Antibody Fv variants against the small ubiquitin-related modifier

The starting design is an antibody Fv with no well-defined position on its target, the small ubiquitin-related modifier (SUMO). All structures and effects on binding are computed predictions, not measurements.

Target sequence: MRSMTAEGGRNEEGVKTENNDHINLKVAGQDGSVVQFKIKRHTPLSKLMKAYCERQGLSMRQIRFRFDGQPINETDTPAQLEMEDEDTIDVFQQQTGGVY

Starting design: VH: QVQLVQSGAEVKKPGASVKVSCKASGYTFTDHRMHWVRQAPGQGLEWMGRIVPASGDAKYAPRLQDRVTMTRDTSTSTVYMELSSLRSEDTAVYYCARSSIGGGFDYWGQGTTVTVSS VL: DVVMTQSPLSLPVTLGQPASISCKSSQSLLYSGGGYLLHWFQQRPGQSPRRLIYKASNRASGVPDRFSGSGSGTDFTLKISRVEAEDVGVYYCMQSFQSPRTFGQGTRLEIK

Here is the predicted structure of the unmutated complex.
Amino acid sequence: MRSMTAEGGRNEEGVKTENNDHINLKVAGQDGSVVQFKIKRHTPLSKLMKAYCERQGLSMRQIRFRFDGQPINETDTPAQLEMEDEDTIDVFQQQTGGVY
Amino acid sequence: QVQLVQSGAEVKKPGASVKVSCKASGYTFTDHRMHWVRQAPGQGLEWMGRIVPASGDAKYAPRLQDRVTMTRDTSTSTVYMELSSLRSEDTAVYYCARSSIGGGFDYWGQGTTVTVSS
Amino acid sequence: DVVMTQSPLSLPVTLGQPASISCKSSQSLLYSGGGYLLHWFQQRPGQSPRRLIYKASNRASGVPDRFSGSGSGTDFTLKISRVEAEDVGVYYCMQSFQSPRTFGQGTRLEIK
Repeated sequence: MRSMTAEGGRNEEGVKTENNDHINLKVAGQDGSVVQFKIKRHTPLSKLMKAYCERQGLSMRQIRFRFDGQPINETDTPAQLEMEDEDTIDVFQQQTGGVY
Repeated sequence: QVQLVQSGAEVKKPGASVKVSCKASGYTFTDHRMHWVRQAPGQGLEWMGRIVPASGDAKYAPRLQDRVTMTRDTSTSTVYMELSSLRSEDTAVYYCARSSIGGGFDYWGQGTTVTVSS
Repeated sequence: DVVMTQSPLSLPVTLGQPASISCKSSQSLLYSGGGYLLHWFQQRPGQSPRRLIYKASNRASGVPDRFSGSGSGTDFTLKISRVEAEDVGVYYCMQSFQSPRTFGQGTRLEIK
């Protein structure tokens, strides 16, 4: 079942779990905005990416998600990418019209 | 081809600091994390921490957190590890190692010997 | 911290014979429905470590096919089907499932 929660740009103080199954991730836009998510380590990051787009009013076609400079694939999980608590995912505008 | 070239051997006294460099070439520096691993004489491997070159974010092994600092210079594709308040137990070979996500440490530097003696 | 325990710590082997090294973790290293964040490294005398196996069973580029990795959950094995003289060295497992990254104690492979 889904184990991801999205928060409106701030850490949720009401979260009581302390287990290693969850981590907190930040999603940082180029405009300096940050949205925080709590997600299970085994949940596909596509769920976080979709939740981010819904929250921000963006299309998946408009933006790209990167972790450590690498594109995030739809089936990647936090565990698979060896993400740690409070790690940051970067969001960039989709390049249009050019191949360079 | 990927290369990680480290700075030369260091001899230090207890209480001093050491800063070891690791220059990367043959790949896009900001696309991979860099780790530091040390090996005391005749001993196994100890992970010290890692840095994300794109952001400069670093995380450290809890045992060393108060004494280690990792930085990078993207203009020279170089990472640095600084260990302060040196003790004789810090005598070791220090390695930088590049990671591929999910792939462990795919390339290693040649190692830098740090000797701490009174 | 995840504790990684290797056995044996010393492994004398006759040339041409198989070798097997066990690595056990104090907790599961499963990151997906079949993948494990467990890696194997070889350190030849006087050299830096090199990657042999990543994600329990994937052989790294340039590693001979006599090396293989297997295992699941907390129990992992590195096998060498026919030991050659160049295989002398210390073998380490490492987990990357959570911070800090931790290594096994090492297994010293020697030709007897």

Binder residues are marked HC (heavy chain) or LC (light chain), and unmarked residues belong to the target. Numbering is sequential along each chain.

The first variant has tyrosine in place of HC Gly102 in CDR-H3 and glycine in place of LC Tyr31 in CDR-L1. Neither original residue has contacts that can be trusted. The pair underperforms the start in silico. The Fv's placement stays uncertain, so contacts cannot explain the result.

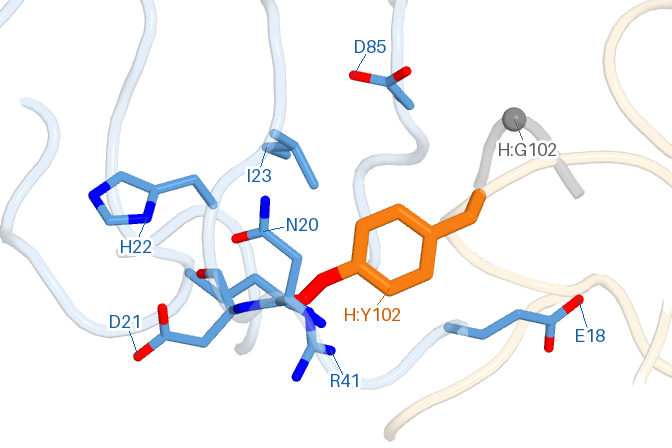
Tyrosine (new, orange) in place of HC Gly102 (old, gray, overlaid on the new pose), with target residues including Asn20, Arg41 and Asp85 in blue. The close-ups each come from a single predicted structure, whose polar contacts are dashed; the text follows the consensus of the predictions, so the two can differ.

Again from the start, leucine goes in place of LC Tyr31. The modelled interaction gets much stronger, and this variant becomes the running best. The Fv now settles into a defined position, with LC Leu31 against Ala79 and Gln80 on a target helix. A compact hydrophobic side chain probably fits there better than a bulky aromatic one.

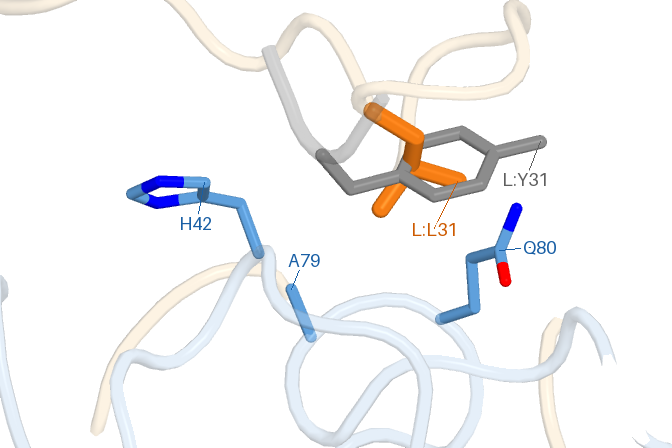
Leucine in place of LC Tyr31, with His42, Ala79 and Gln80.

Glutamine in place of LC Leu31 offers Ala79 and Gln80 a polar neighbor of similar size. It is predicted to be strongly deleterious. The defined pose disappears, suggesting that hydrophobic character matters here as well as size.

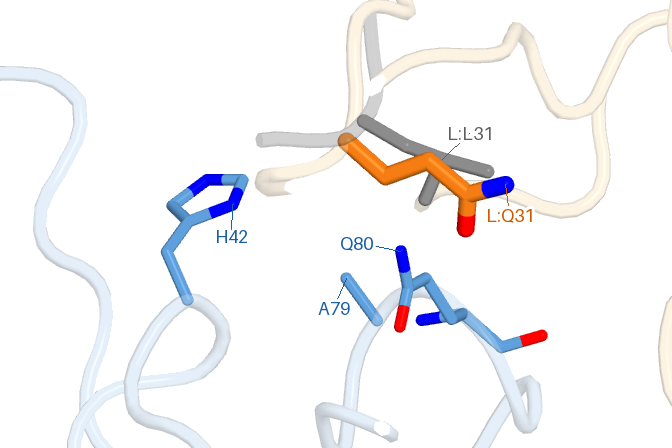
Glutamine in place of LC Leu31, with His42, Ala79 and Gln80.

Arginine in place of LC Leu31 brings a long, charged side chain to the same helix contact. In silico, it underperforms leucine by a wide margin. Again the Fv cannot be placed reliably, consistent with a preference for nonpolar packing.

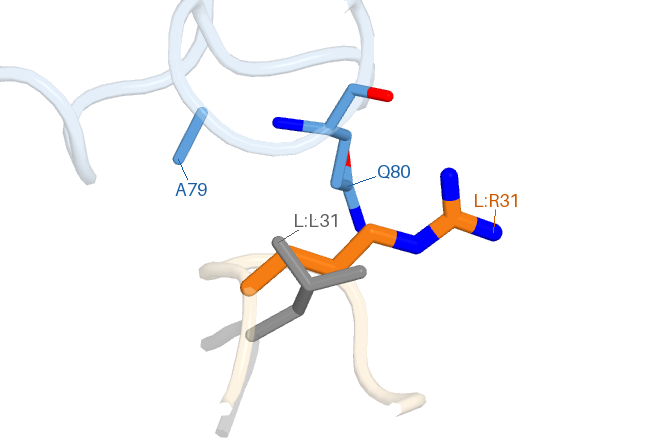
Arginine in place of LC Leu31, overlaid on the earlier pose with Ala79 and Gln80.

The next variant has phenylalanine in place of HC Arg33 in CDR-H1 and tyrosine in place of LC Phe97 in CDR-L3. The arginine lies against Phe67 and Asp68 and forms salt bridges with Asp68 and Asp87, while the LC Phe97 backbone hydrogen-bonds to Arg41. The modelled interaction gets much weaker. No clear pose remains; losing the salt bridges is a plausible cause, though neither mutation is tested alone.

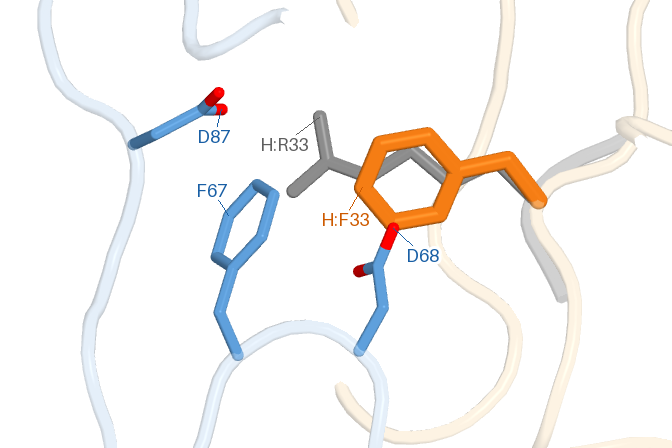
Phenylalanine in place of HC Arg33, overlaid on the earlier pose with Phe67, Asp68 and Asp87.

Serine in place of HC Gly102, whose backbone hydrogen-bonds to Glu82, is paired with alanine in place of LC Arg101, a CDR-L3 residue salt-bridged to Glu84. Together they are predicted to be highly deleterious. The placement becomes uncertain, which could reflect the lost charge, a need for glycine's flexibility, or both.

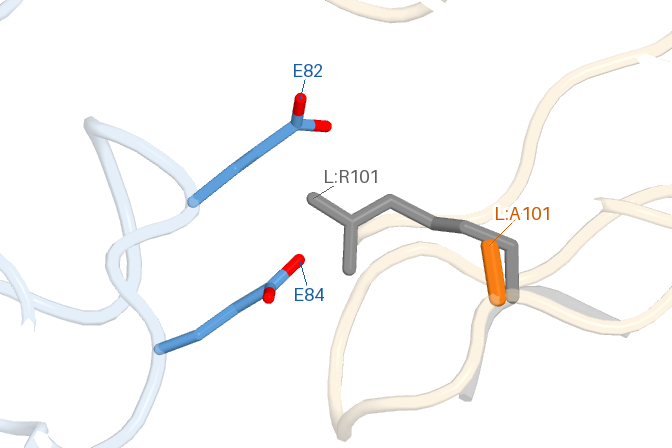
Alanine in place of LC Arg101, with Glu82 and Glu84.

In CDR-H2, lysine goes in place of HC Arg50, which forms salt bridges with Glu84 and Asp87, and tyrosine in place of HC Ser55, which has no lasting contact. This variant outperforms the running best in silico, and both mutations are carried forward. The lysine keeps the Asp87 bridge and rests against Glu84. The tyrosine covers Ala28, Thr88 and Asp90 on the target's strands and hydrogen-bonds to Asp90. Meanwhile HC Arg33 trades its Asp87 bridge for hydrogen bonds to Asp68 and the Leu81 backbone. The added strand contact may explain the gain, but the mutations are not separated.

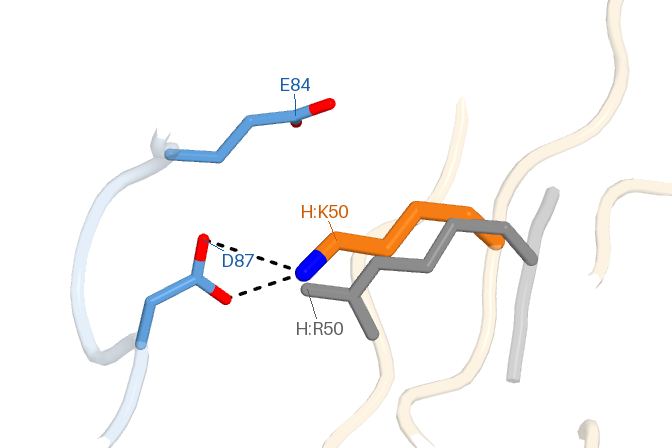
Lysine in place of HC Arg50, with Glu84 and Asp87.

In CDR-L3, glycine in place of LC Ser96 accompanies alanine in place of LC Arg101. The serine touches and hydrogen-bonds to Glu82, while the arginine now only grazes Glu82 and Glu84. The result is a much weaker modelled interaction. Glycine scarcely reaches Glu82 and alanine makes no consistent contact, so the loop probably loses much of its hold on this acidic stretch.

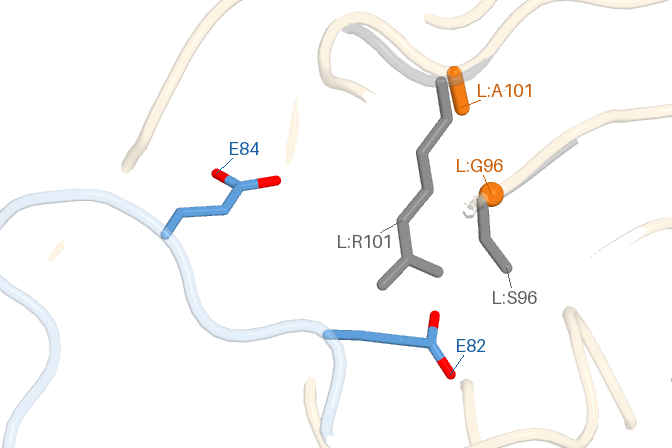
Glycine in place of LC Ser96 and alanine in place of LC Arg101, with Glu82 and Glu84.

Glutamine in place of HC Ser99 lengthens a CDR-H3 residue that does not steadily engage the target. The mutation is predicted to be deleterious. Glutamine gains a hydrogen bond to Glu82, but HC Gly102 loses its own, and HC Ile101 shifts from Asp68 and Leu81 to Gln70. The new bond seems not to repay that disruption.

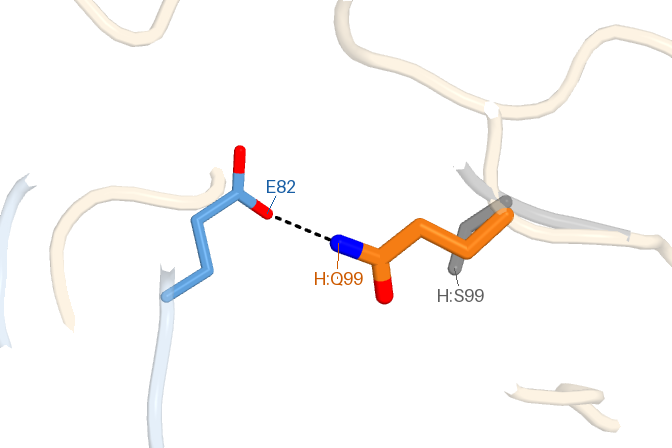
Glutamine in place of HC Ser99, with Glu82.

Tyrosine in place of HC Ile101 enlarges the CDR-H3 side chain that sits against Asp68 and Leu81. This variant underperforms badly in silico. The ring contacts Gln70 and Leu81 and its hydroxyl bonds to the Pro71 backbone, but the Asp68 contact goes, as does a hydrogen bond from HC Asp57 to Thr88. The extra bulk may shift the interface.

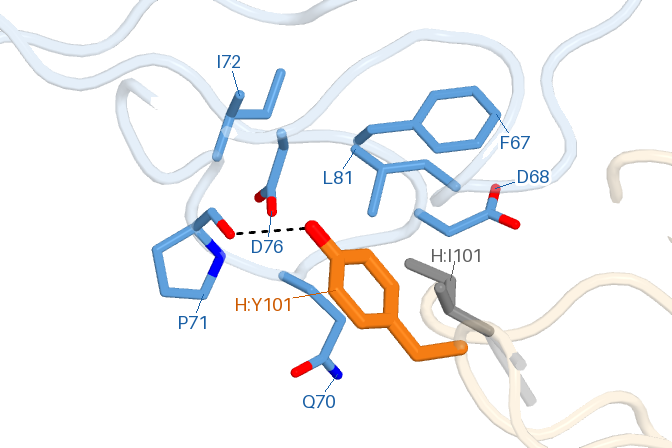
Tyrosine in place of HC Ile101, with residues including Asp68, Gln70, Pro71 and Leu81.

Aspartate in place of HC Tyr55 removes the side chain spanning Ala28, Thr88 and Asp90. The modelled interaction gets far weaker. The packing and hydrogen bond give way to a negative charge beside Asp90, and HC Asp57 now lies near Asp87. Both lost contact and repulsion probably contribute.

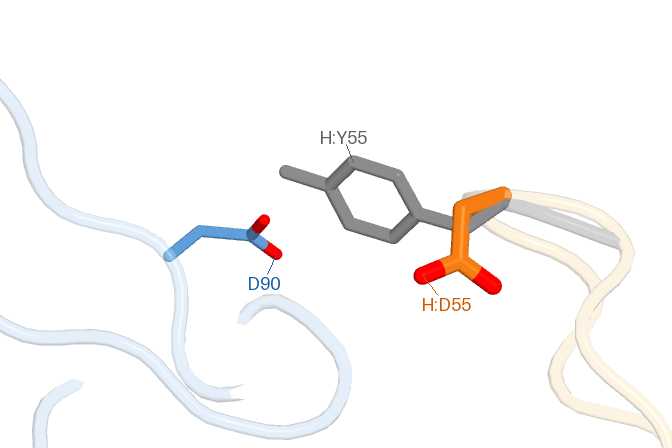
Aspartate in place of HC Tyr55, with Asp90 and the old binder overlaid on the new pose.

At the neighboring CDR-H2 position, arginine goes in place of HC Ala54, which has no stable partner on the target. It is predicted to be beneficial and joins the running best. The arginine forms a salt bridge with Asp90. That pairing apparently outweighs HC Tyr55 leaving Ala28 and HC Asp57 giving up its Thr88 bond while approaching Asp87.

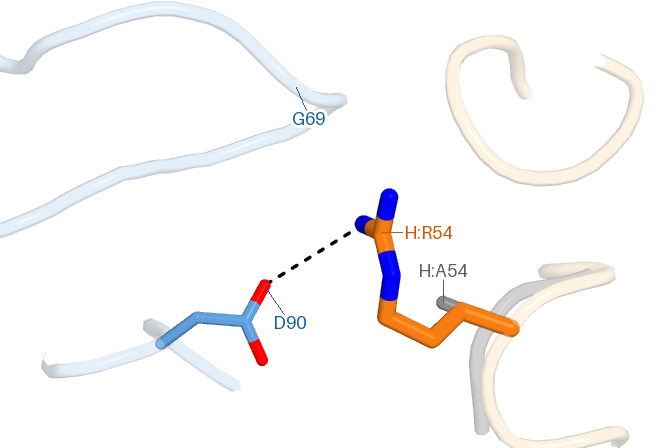
Arginine in place of HC Ala54, with Gly69 and Asp90.

Lysine in place of HC Arg33 is combined with threonine in place of HC Tyr55. The arginine contacts Phe67, pairs with Asp68, and hydrogen-bonds to Asp68 and the backbones of Leu81 and Glu82; the tyrosine engages Thr88 and Asp90. In silico, the combination underperforms heavily. Lysine retains the packing and salt bridge but not the hydrogen bonds, and threonine only brushes Thr88. Either loss could account for the decline.

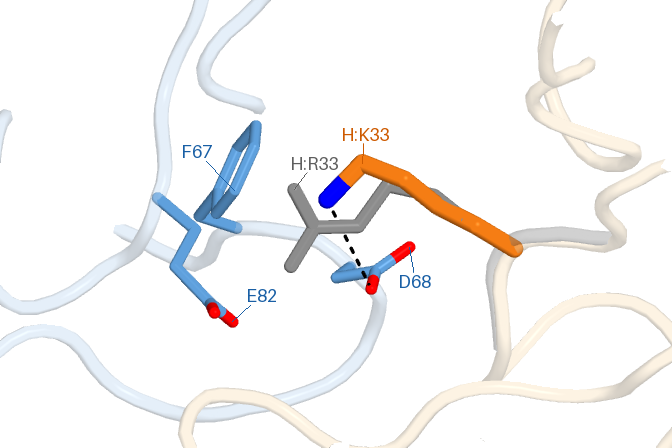
Lysine in place of HC Arg33, with Phe67, Asp68 and Glu82 and the old binder overlaid on the new pose.

Lysine in place of HC Arg54 changes the basic group paired with Asp90. The mutation is predicted to be neutral, and the running best keeps arginine. Lysine lies against Asp90 and preserves the bridge, suggesting that either long, positive side chain serves.

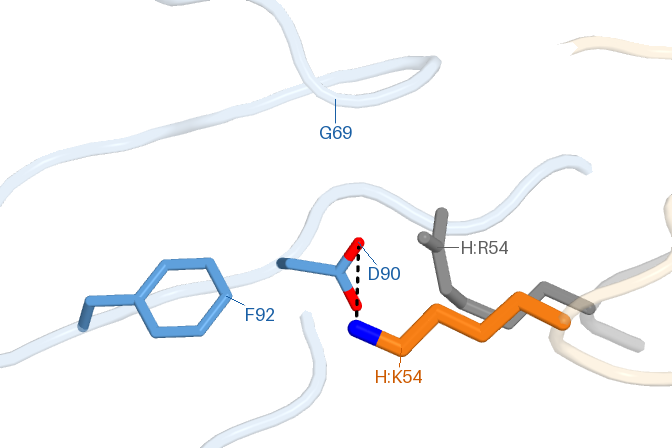
Lysine in place of HC Arg54, with Gly69, Asp90 and Phe92.

With tyrosine in place of LC Ser96, a hydrogen-bond partner of Glu82, the modelled interaction gets much weaker. The ring lies against Glu82 and Glu84 without that bond, and LC Ser99 loses its packing and hydrogen bond with Glu84. The site seems to suit a small polar residue.

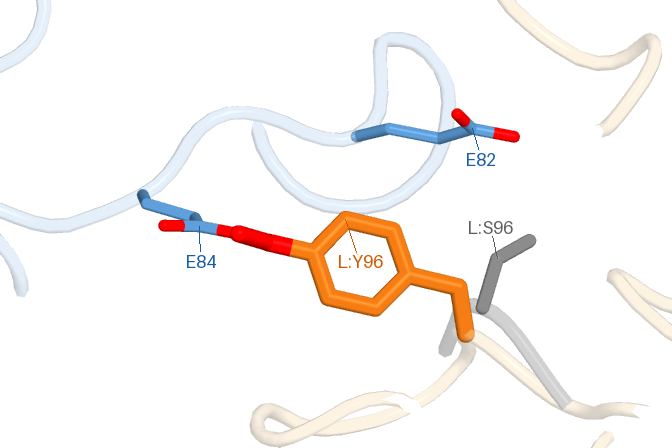
Tyrosine in place of LC Ser96, with Glu82 and Glu84.

Another variant has tyrosine in place of HC Asp31, a CDR-H1 residue touching Gly69, and asparagine in place of HC Tyr55, which engages Thr88 and Asp90. It underperforms in silico. The Gly69 contact persists, but asparagine hardly reaches Thr88, and HC Arg33 exchanges its hydrogen bonds for an Asp87 bridge. Losing the HC Tyr55 ring would fit the earlier results, though its effect is not isolated here.

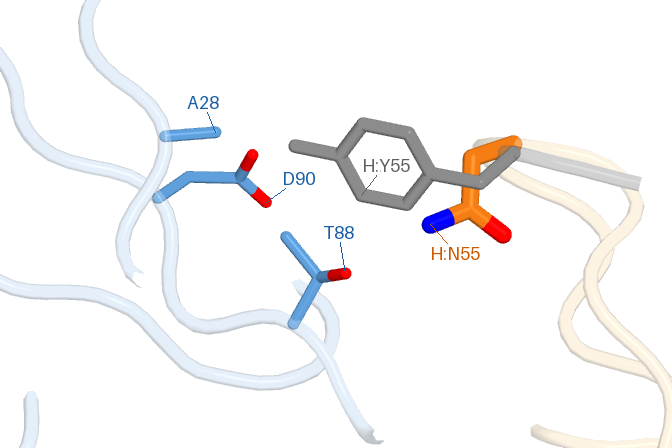
Asparagine in place of HC Tyr55, with Ala28, Thr88 and Asp90.

Arginine returns in place of HC Lys50, which touches Glu84 and pairs with Asp87, alongside threonine in place of LC Asn58, a CDR-L2 residue without a regular contact. The modelled interaction is essentially unchanged, and neither mutation is kept. Arginine bridges both acids, threonine stays out of contact, and HC Arg33 again swaps its hydrogen bonds for the Asp87 bridge. Those bonds therefore seem replaceable, and the earlier gain from the CDR-H2 pair probably owes more to HC Tyr55 than to lysine.

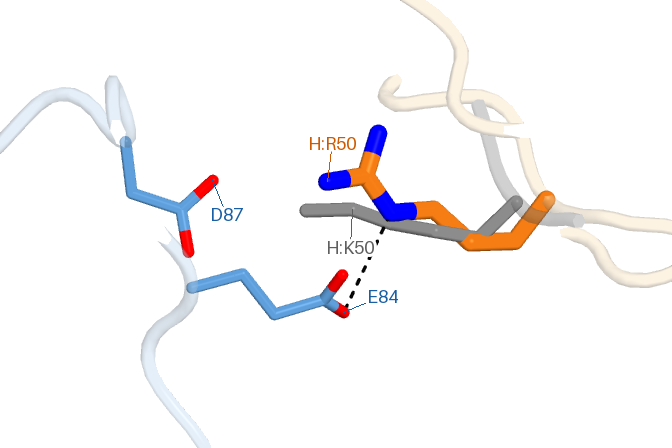
Arginine in place of HC Lys50, with Glu84 and Asp87.

The best design overall differs from the start by LC Leu31, HC Lys50, HC Arg54 and HC Tyr55. It far outperforms the start in silico, and its interface is predicted with confidence.

Final design: VH: QVQLVQSGAEVKKPGASVKVSCKASGYTFTDHRMHWVRQAPGQGLEWMGKIVPRYGDAKYAPRLQDRVTMTRDTSTSTVYMELSSLRSEDTAVYYCARSSIGGGFDYWGQGTTVTVSS VL: DVVMTQSPLSLPVTLGQPASISCKSSQSLLLSGGGYLLHWFQQRPGQSPRRLIYKASNRASGVPDRFSGSGSGTDFTLKISRVEAEDVGVYYCMQSFQSPRTFGQGTRLEIK

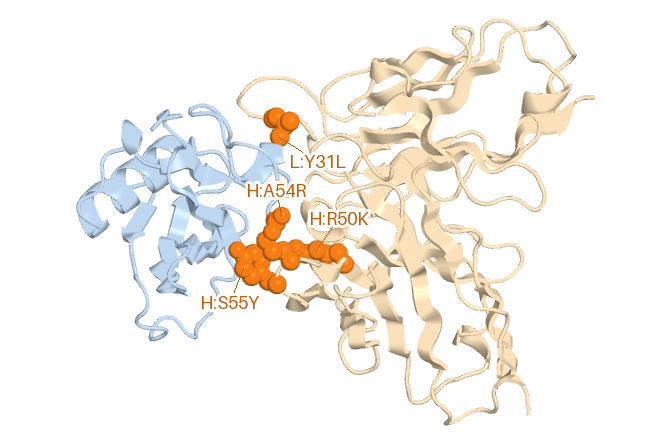
The final complex, with the target pale blue, the binder pale orange and side chains that differ from the start as orange spheres.

The predictions favor a binder that meets this acidic face of SUMO with positive charge: HC Arg33 at Asp68, LC Arg101 near Glu82 and Glu84, and either lysine or arginine at HC positions 50 and 54, facing Asp87 and Asp90 respectively. They also favor well-fitted packing, with LC Leu31 on Ala79 and Gln80, HC Ile101 against Asp68, Gln70 and Leu81, and HC Tyr55 across Thr88 and Asp90. Around Glu82 and Glu84, small residues supply hydrogen bonds, namely LC Ser96, LC Ser99 and the HC Gly102 backbone.

The predictions disfavor tyrosine, glutamine or arginine at LC position 31, and a short side chain, particularly an acidic one, at HC position 55. Added bulk at LC Ser96, HC Ser99 or HC Ile101 is also predicted to weaken binding, even where it creates a new contact.